The target is a DUF3791 domain-containing protein from the FCB group of bacteria, and the sequence here may be just one domain of it.

Target sequence: MDKYRIPYLNMIVRKFAERYSLTLQNAFEYLLKFGGMKYLIDFYEIEHTLPIEDTLDELAATCCDAGGSIK

The site is mostly helical and rich in acidic residues, with aromatic and aliphatic side chains among them. The binder is a 114-residue nanobody, numbered sequentially rather than by an antibody scheme.

Starting design: QVQLVESGGGLVQVGGSLRLSCVVSGSIFDTSIVGWYRQAPGKRREMVADINSTGAIRYAGSVKGRFTISRDNAKKTSYLQMNNVKPEDTGVYYCRLRLSGNYWGQGTQVTVSS

Backbone model:
Amino acid sequence: MDKYRIPYLNMIVRKFAERYSLTLQNAFEYLLKFGGMKYLIDFYEIEHTLPIEDTLDELAATCCDAGGSIK
Amino acid sequence: QVQLVESGGGLVQVGGSLRLSCVVSGSIFDTSIVGWYRQAPGKRREMVADINSTGAIRYAGSVKGRFTISRDNAKKTSYLQMNNVKPEDTGVYYCRLRLSGNYWGQGTQVTVSS
């Protein structure tokens, strides 16, 4: 794991928690359960260059497609 | 200006195969995430598959093992190989480029007949 990916993932989890009014733990568990973390890891190369709001939109859609309730 | 053109849609029998193509103009293909989405009548548009610039791939659970996404950066083209198609695969298939925005094609109809 390179020195930039871990801070990026942590920042996105924090922003997701803020946007959807979740605790950090609940946001992390939700993203892990419904495929959001896997998406961020696999697509880091592009996503870290995009506006945060656009990445959060994609994460909500990704998780919703996998059965999550947050839209 | 980015343009995406899907092709290869049509009528296919249950259990058959079809290959869709998405040709991109405008020189932003190589660094994008290319995706395929579909929309059936009365349903929301849903993700089918994504592929990034280094070849990492994501599939919807409903198509995993049956569909294969690929990309050819030299031809600026993405392919969706649809095998063992089912009636629920019927719909309009769209390609998407994700970069600093989302770019969509006009769609190609796939109809699975029994």

All structures and changes in binding described here are computed, not measured.

## Trial 1: position 31

The edit is threonine 31 to proline, in the binder's CDR1. The starting design has no reliable pose, so Thr31's contacts are unknown. Honestly, the mutant looks like a large predicted improvement, and it becomes the running best. Pro31 rests against target Ile46, a nonpolar contact that may help this design settle onto the site.

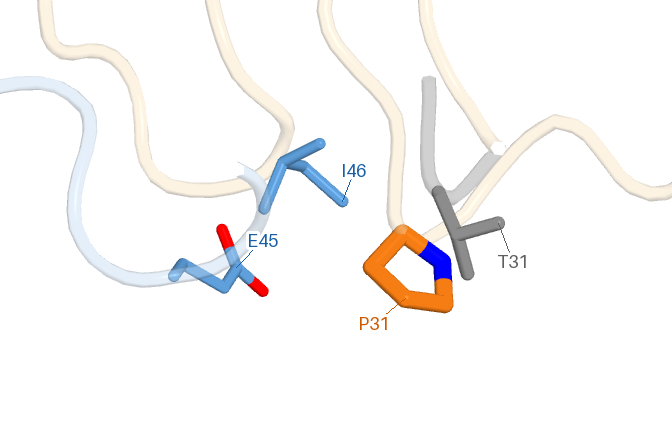
Threonine 31 to proline near target Glu45 and Ile46, with the old side chain gray, the new one orange and target residues blue. These views use one predicted model apiece and draw its polar contacts as dashes; some don't hold up in repeat predictions, and the text doesn't count them.

## Trial 2: position 102

Asparagine 102 to glutamine lengthens a CDR3 residue with no consistent target contact. The prediction places it below the running best. Gln102 finds no lasting partner either, so the contacts do not explain the drop.

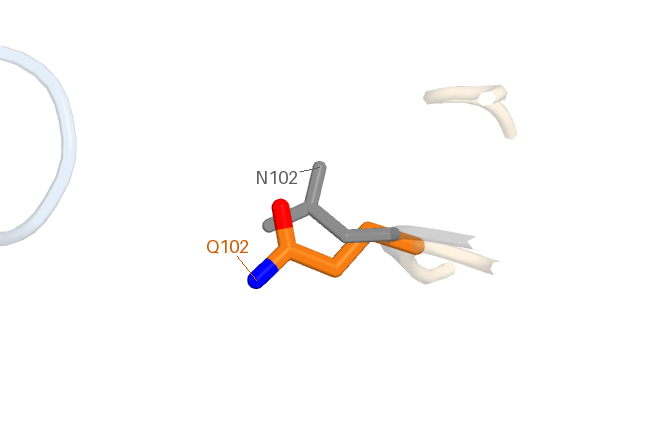
Asparagine 102 to glutamine, with no target residue close enough to draw.

## Trial 3: position 98

The edit is arginine 98 to tryptophan, in CDR3. Arg98 forms salt bridges with target Glu47 and Glu58, lies against Leu50 and Glu58, and hydrogen-bonds to the Asp54 backbone. This edit greatly weakens predicted binding, leaving no dependable pose. A bulky neutral ring probably cannot replace a cation between two carboxylates.

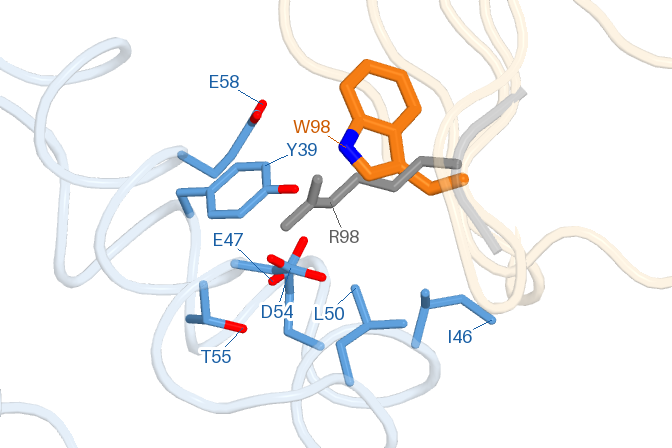
Arginine 98 to tryptophan, overlaid on the earlier pose near target Glu47, Leu50, Asp54 and Glu58.

## Trial 4: positions 50, 52 and 96

The edits are aspartate 50 to glutamate and asparagine 52 to serine in CDR2, with arginine 96 to histidine in CDR3. Asp50 and Asn52 both touch target Phe43. Asp50 also sits near the like-charged target Glu58, with which Arg96 forms a salt bridge, and Asn52 hydrogen-bonds to the target's Asp42 backbone.

Should these edits be adopted, the target is expected to be held far more weakly. No clear pose emerges. Losing the Arg96 charge is a plausible cause, but no edit is isolated.

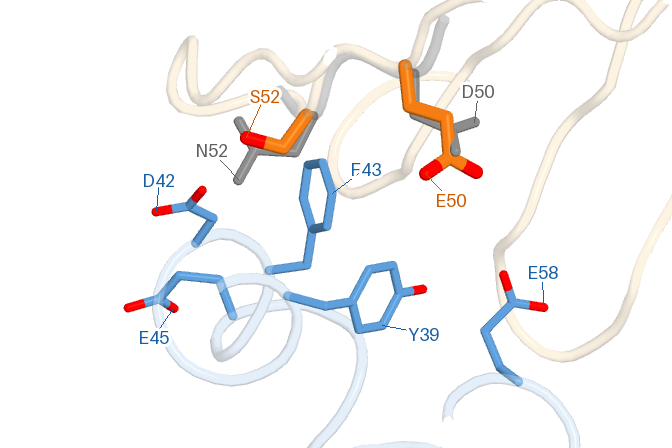
Asparagine 52 to serine and aspartate 50 to glutamate near target Asp42, Phe43 and Glu58.

## Trial 5: position 53

Serine 53 to glycine removes a CDR2 side chain that only grazes target Glu45. Predicted binding is about the same, and the edit is not kept. Gly53 has no regular contact, suggesting that the serine contributes little.

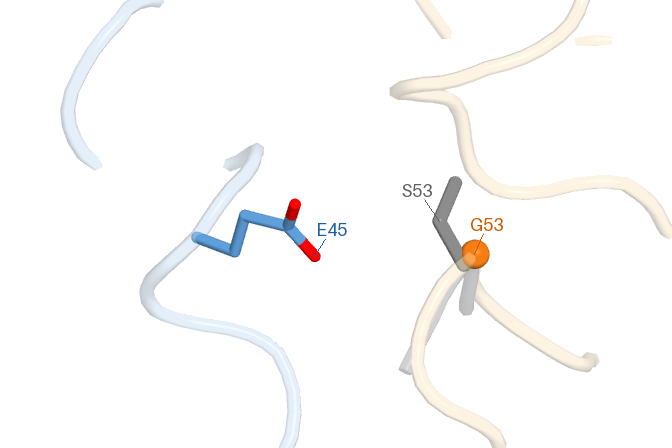
Serine 53 to glycine near target Glu45.

## Trial 6: position 98

Arginine 98 to leucine replaces the binder's bridge to target Glu47 and Glu58. The mutant looks like a large step backward in the model, and its pose is unresolved. Leucine could in principle suit target Leu50, so charge and reach seem to matter more here than hydrophobicity.

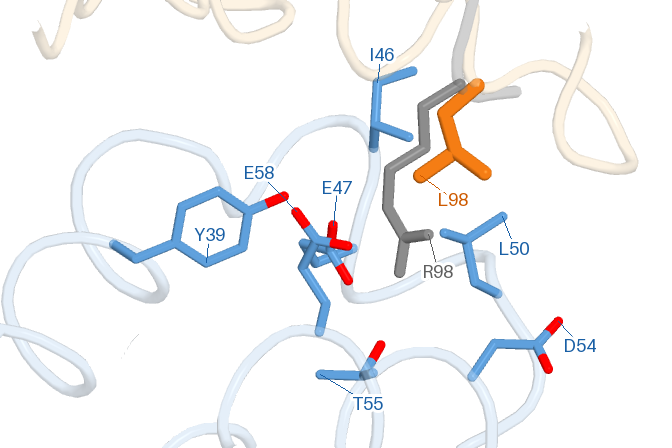
Arginine 98 to leucine, overlaid on the earlier pose near target Glu47, Leu50 and Glu58.

## Trial 7: position 58

The edit is arginine 58 to leucine, in CDR2. Binder Arg58 lies against target Tyr39 and Phe43, pairs with Glu58 and hydrogen-bonds to Thr62. The computed result falls below the running best. Leu58 keeps only the Phe43 contact, and a new hydrogen bond from the binder's Met47 backbone to target Asp65 apparently does not compensate.

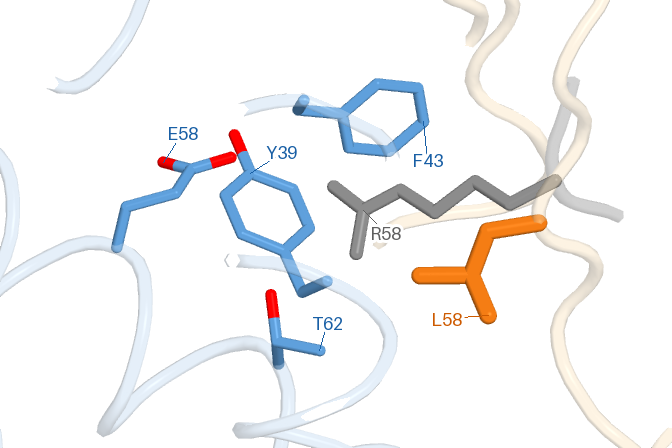
Arginine 58 to leucine near target Tyr39, Phe43, Glu58 and Thr62.

## Trial 8: position 58

Arginine 58 to tyrosine puts a ring where arginine meets both the target's aromatics and its Glu58. This edit sharply weakens modelled binding, and no trustworthy pose remains. Like leucine, tyrosine lacks the charge, and its rigid bulk may also be harder to fit.

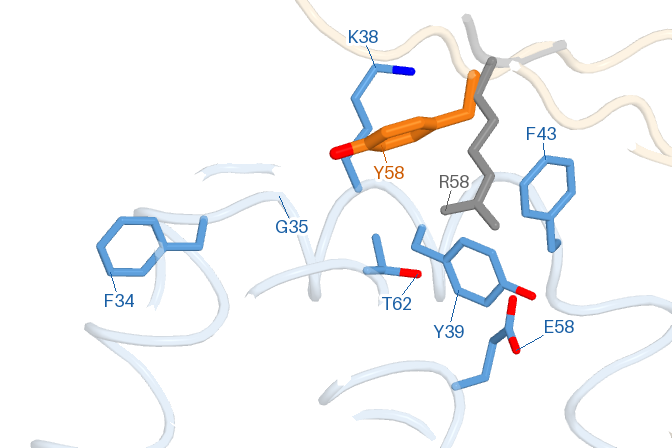
Arginine 58 to tyrosine near target Tyr39, Phe43, Glu58 and Thr62.

## Trial 9: positions 51, 58 and 96

The binder edits are isoleucine 51 to threonine, arginine 58 to lysine and arginine 96 to valine. Ile51 brushes target Phe43, and both arginines pair with target Glu58. With these edits, the predicted hold on the target is far weaker and the pose uncertain. Disturbing both salt bridges may be responsible, though the three effects cannot be separated.

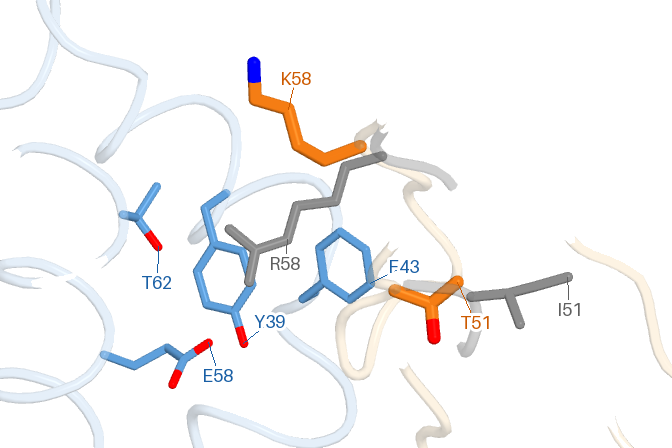
Arginine 58 to lysine and isoleucine 51 to threonine, overlaid on the earlier pose near target Phe43 and Glu58.

## Trial 10: position 52

Asparagine 52 to alanine shortens the CDR2 residue that touches target Phe43 and hydrogen-bonds to the Asp42 backbone. Predicted binding is stronger, and this becomes the running best.

Ala52 keeps the Phe43 contact without the hydrogen bond. Binder Thr54 now meets target Glu45, binder Ala56 meets Phe43, and the binder's Gly101 backbone bonds to target Asp54, while Pro31 eases away from Ile46. The smaller side chain probably lets CDR2 sit closer.

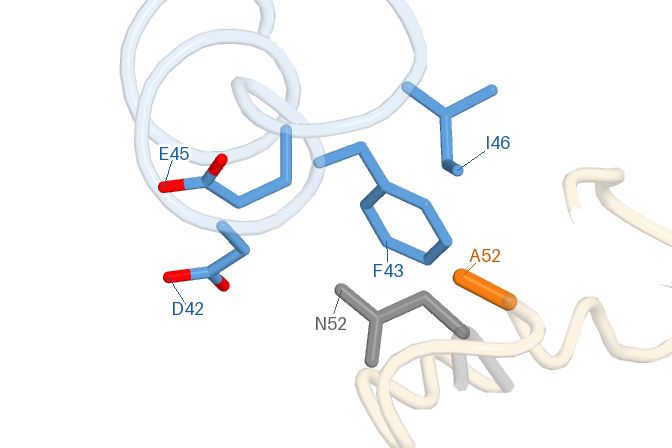
Asparagine 52 to alanine near target Asp42, Phe43, Glu45 and Ile46.

## Trial 11: position 53

Serine 53 to aspartate changes a binder residue that now skims target Ile46. The mutant looks like a predicted step backward. Asp53 keeps that light touch, but the Gly101 hydrogen bond disappears. Added negative charge is probably unwelcome near this acidic surface.

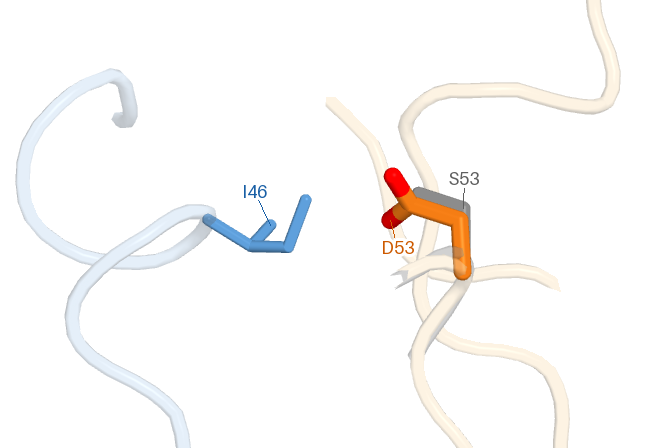
Serine 53 to aspartate near target Ile46.

## Trial 12: position 31

Proline 31 to methionine replaces a CDR1 residue now only just reaching target Ile46. The prediction places it level with the running best, so proline stays. Met31 packs more fully against Ile46, which apparently adds little.

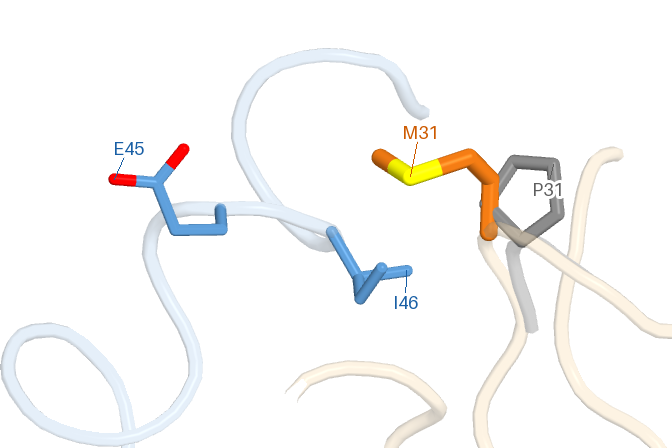
Proline 31 to methionine near target Glu45 and Ile46.

## Trial 13: position 56

Alanine 56 to valine enlarges a CDR2 residue resting on target Phe43. This leaves predicted binding about as is, and alanine stays. Val56 touches target Asp42 as well, but nonpolar contact with an acidic residue may be worth little.

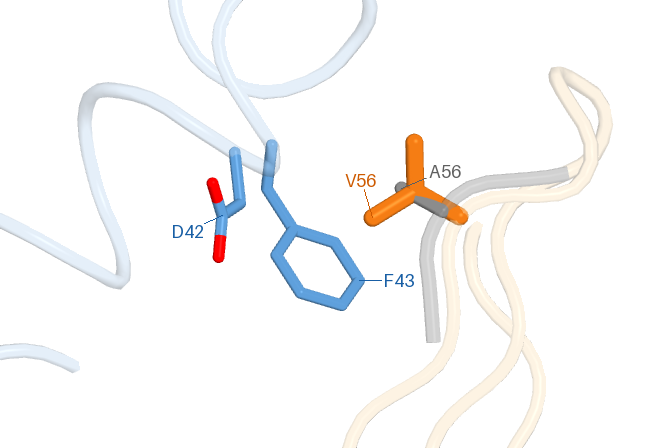
Alanine 56 to valine near target Asp42 and Phe43.

## Trial 14: position 33

Isoleucine 33 to leucine moves the branch of a CDR1 side chain lying against target Phe43 and Ile46. Should it be adopted, the target is expected to be held more weakly.

Leu33 keeps only Phe43. Binder Ala52 gains contact with target Ile46 and Arg98 bonds to Tyr39, but Arg98 loses Leu50, and both Arg98 and Gly101 lose their hydrogen bonds to target Asp54. Isoleucine's shape seems to help seat the neighbouring CDR3.

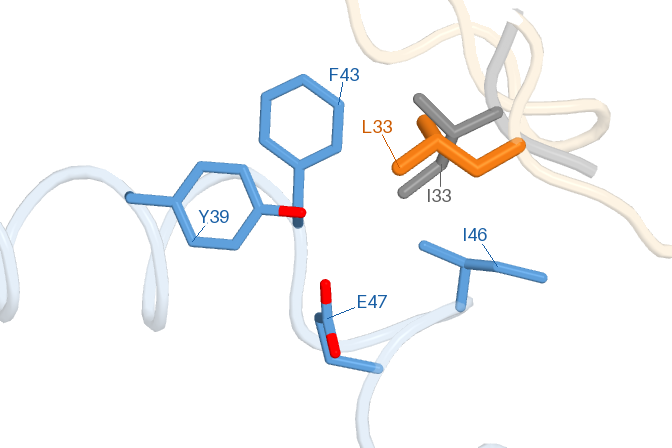
Isoleucine 33 to leucine near target Tyr39, Phe43, Ile46 and Glu47.

## Trial 15: position 56

Alanine 56 to tryptophan swaps the binder methyl on target Phe43 for a double ring. Computed binding is much weaker. Trp56 leans on target Asp42 and hydrogen-bonds to its backbone, but loses Phe43. The space likely accommodates valine but not this much bulk.

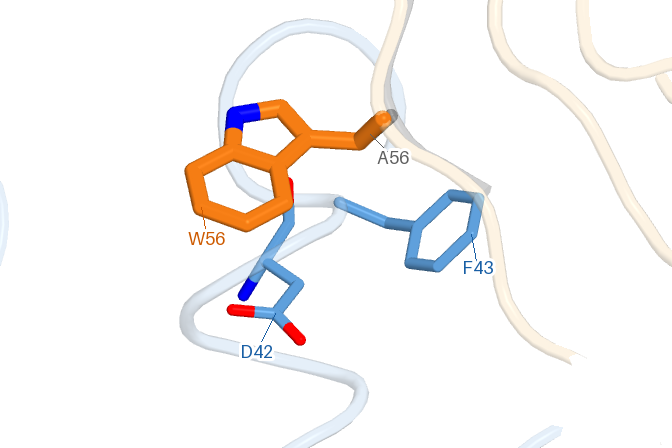
Alanine 56 to tryptophan near target Asp42 and Phe43.

## Trial 16: positions 33, 96 and 98

The binder edits are isoleucine 33 to leucine, arginine 96 to lysine and arginine 98 to tyrosine. Ile33 touches target Phe43 and Ile46, both arginines pair with Glu58, and Arg98 also pairs with Glu47. The mutant looks like a major predicted setback, with no credible pose. Earlier trials make positions 33 and 98 likely contributors, while the lysine's effect is unknown.

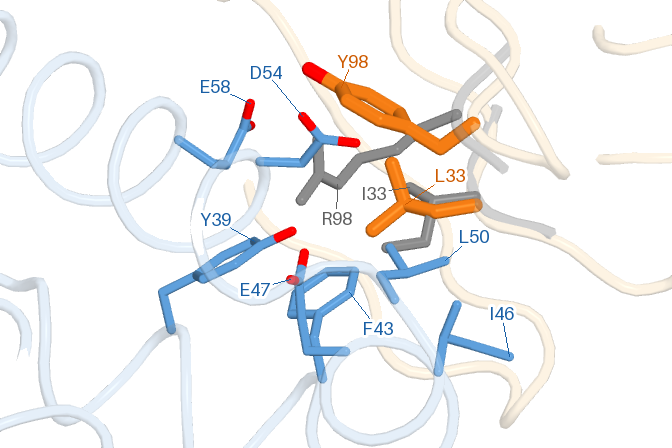
Arginine 98 to tyrosine and isoleucine 33 to leucine, overlaid on the earlier pose near target Phe43, Ile46, Glu47 and Glu58.

## Trial 17: positions 54, 99 and 102

The binder edits are threonine 54 to serine, leucine 99 to alanine and asparagine 102 to glutamine. Thr54 rests on target Glu45, Leu99 grazes Leu50, and Asn102 has no stable partner. The prediction places the trio above the running best, and all three carry forward.

Ser54 touches target Glu45 and Ile46, Ala99 brushes Leu50 and Pro51, and Gln102 remains unengaged. Binder Ile33 gains target Glu47, Ala52 gains Ile46 and Arg98 bonds to Tyr39, while the Gly101 hydrogen bond is lost. Smaller side chains may allow a closer fit, but no single edit earns the credit, and Gln102 alone fares worse in trial 2.

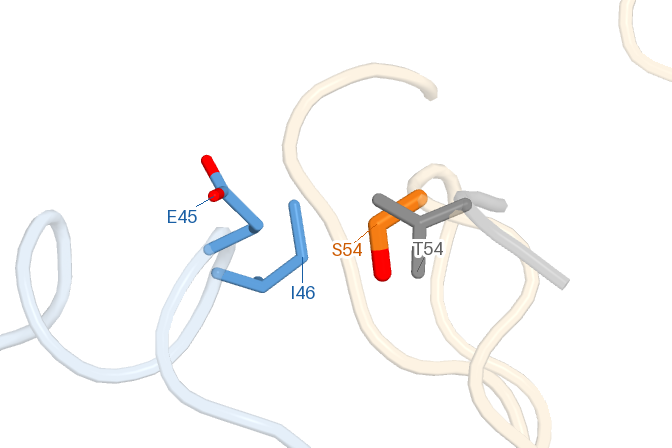
Threonine 54 to serine near target Glu45 and Ile46.

## Trial 18: position 31

Proline 31 to aspartate changes a binder residue that again lies against target Ile46. The edit leaves modelled binding about the same and is not kept. Asp31 only grazes Ile46, and binder Ala52 and Ser54 lose their packing there, so those contacts seem dispensable.

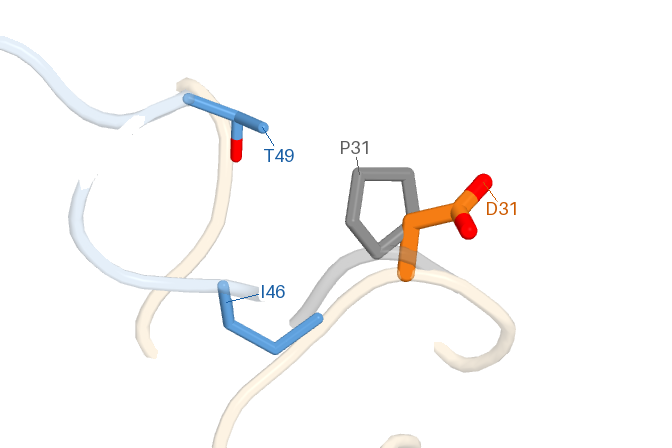
Proline 31 to aspartate near target Ile46 and Thr49.

## Trial 19: position 56

Alanine 56 to valine recurs on the newer running best, where alanine still touches target Phe43. With valine, the target is expected to be held about equally tightly, so alanine stays. Val56 adds target Asp42 while binder Ser54 loses Glu45, possibly an even trade.

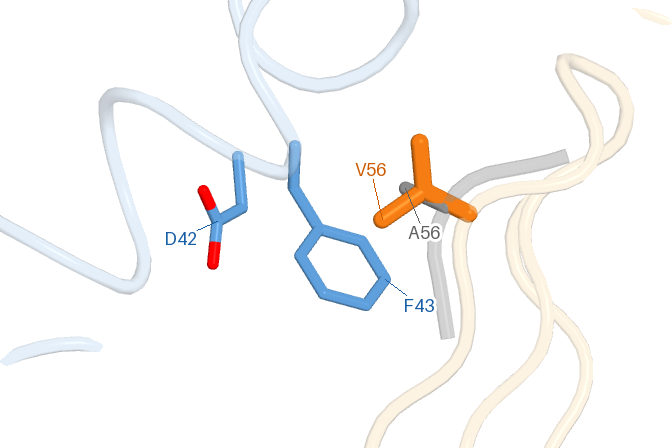
Alanine 56 to valine beside target Asp42 and Phe43.

## The overall best and what the target wants

The best design comes from trial 17 and carries Pro31, Ala52, Ser54, Ala99 and Gln102. It is predicted to bind far better than the start, with a confidently modelled interface.

Final design: QVQLVESGGGLVQVGGSLRLSCVVSGSIFDPSIVGWYRQAPGKRREMVADIASSGAIRYAGSVKGRFTISRDNAKKTSYLQMNNVKPEDTGVYYCRLRASGQYWGQGTQVTVSS

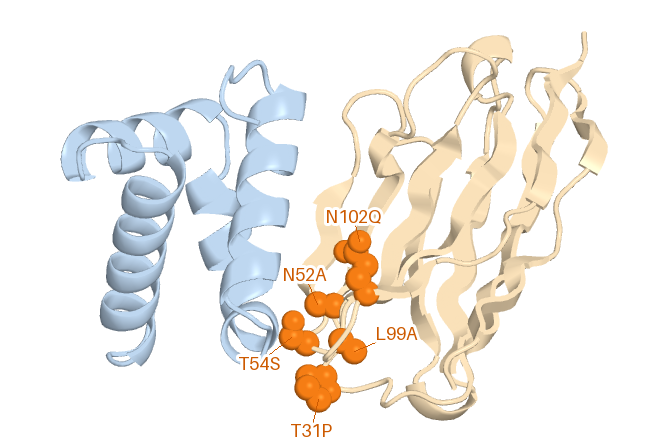
The whole final complex, with the target pale blue, the binder pale orange and side chains that differ from the start as orange spheres.

The predictions favor arginines facing the target's acids: binder Arg98 at Glu47, and Arg58 and Arg96 at Glu58. Single edits support the need for Arg58 and Arg98, whereas Arg96 changes only in combinations.

Over target Phe43 and Ile46, they favor isoleucine at binder position 33 and compact CDR2 side chains, namely alanine at 52 and alanine or valine at 56. Proline at 31 gives a large early gain, though later designs tolerate methionine or aspartate. The edits to avoid are neutral replacements for Arg58 or Arg98, leucine at 33, an acid at 53 and a large ring at 56.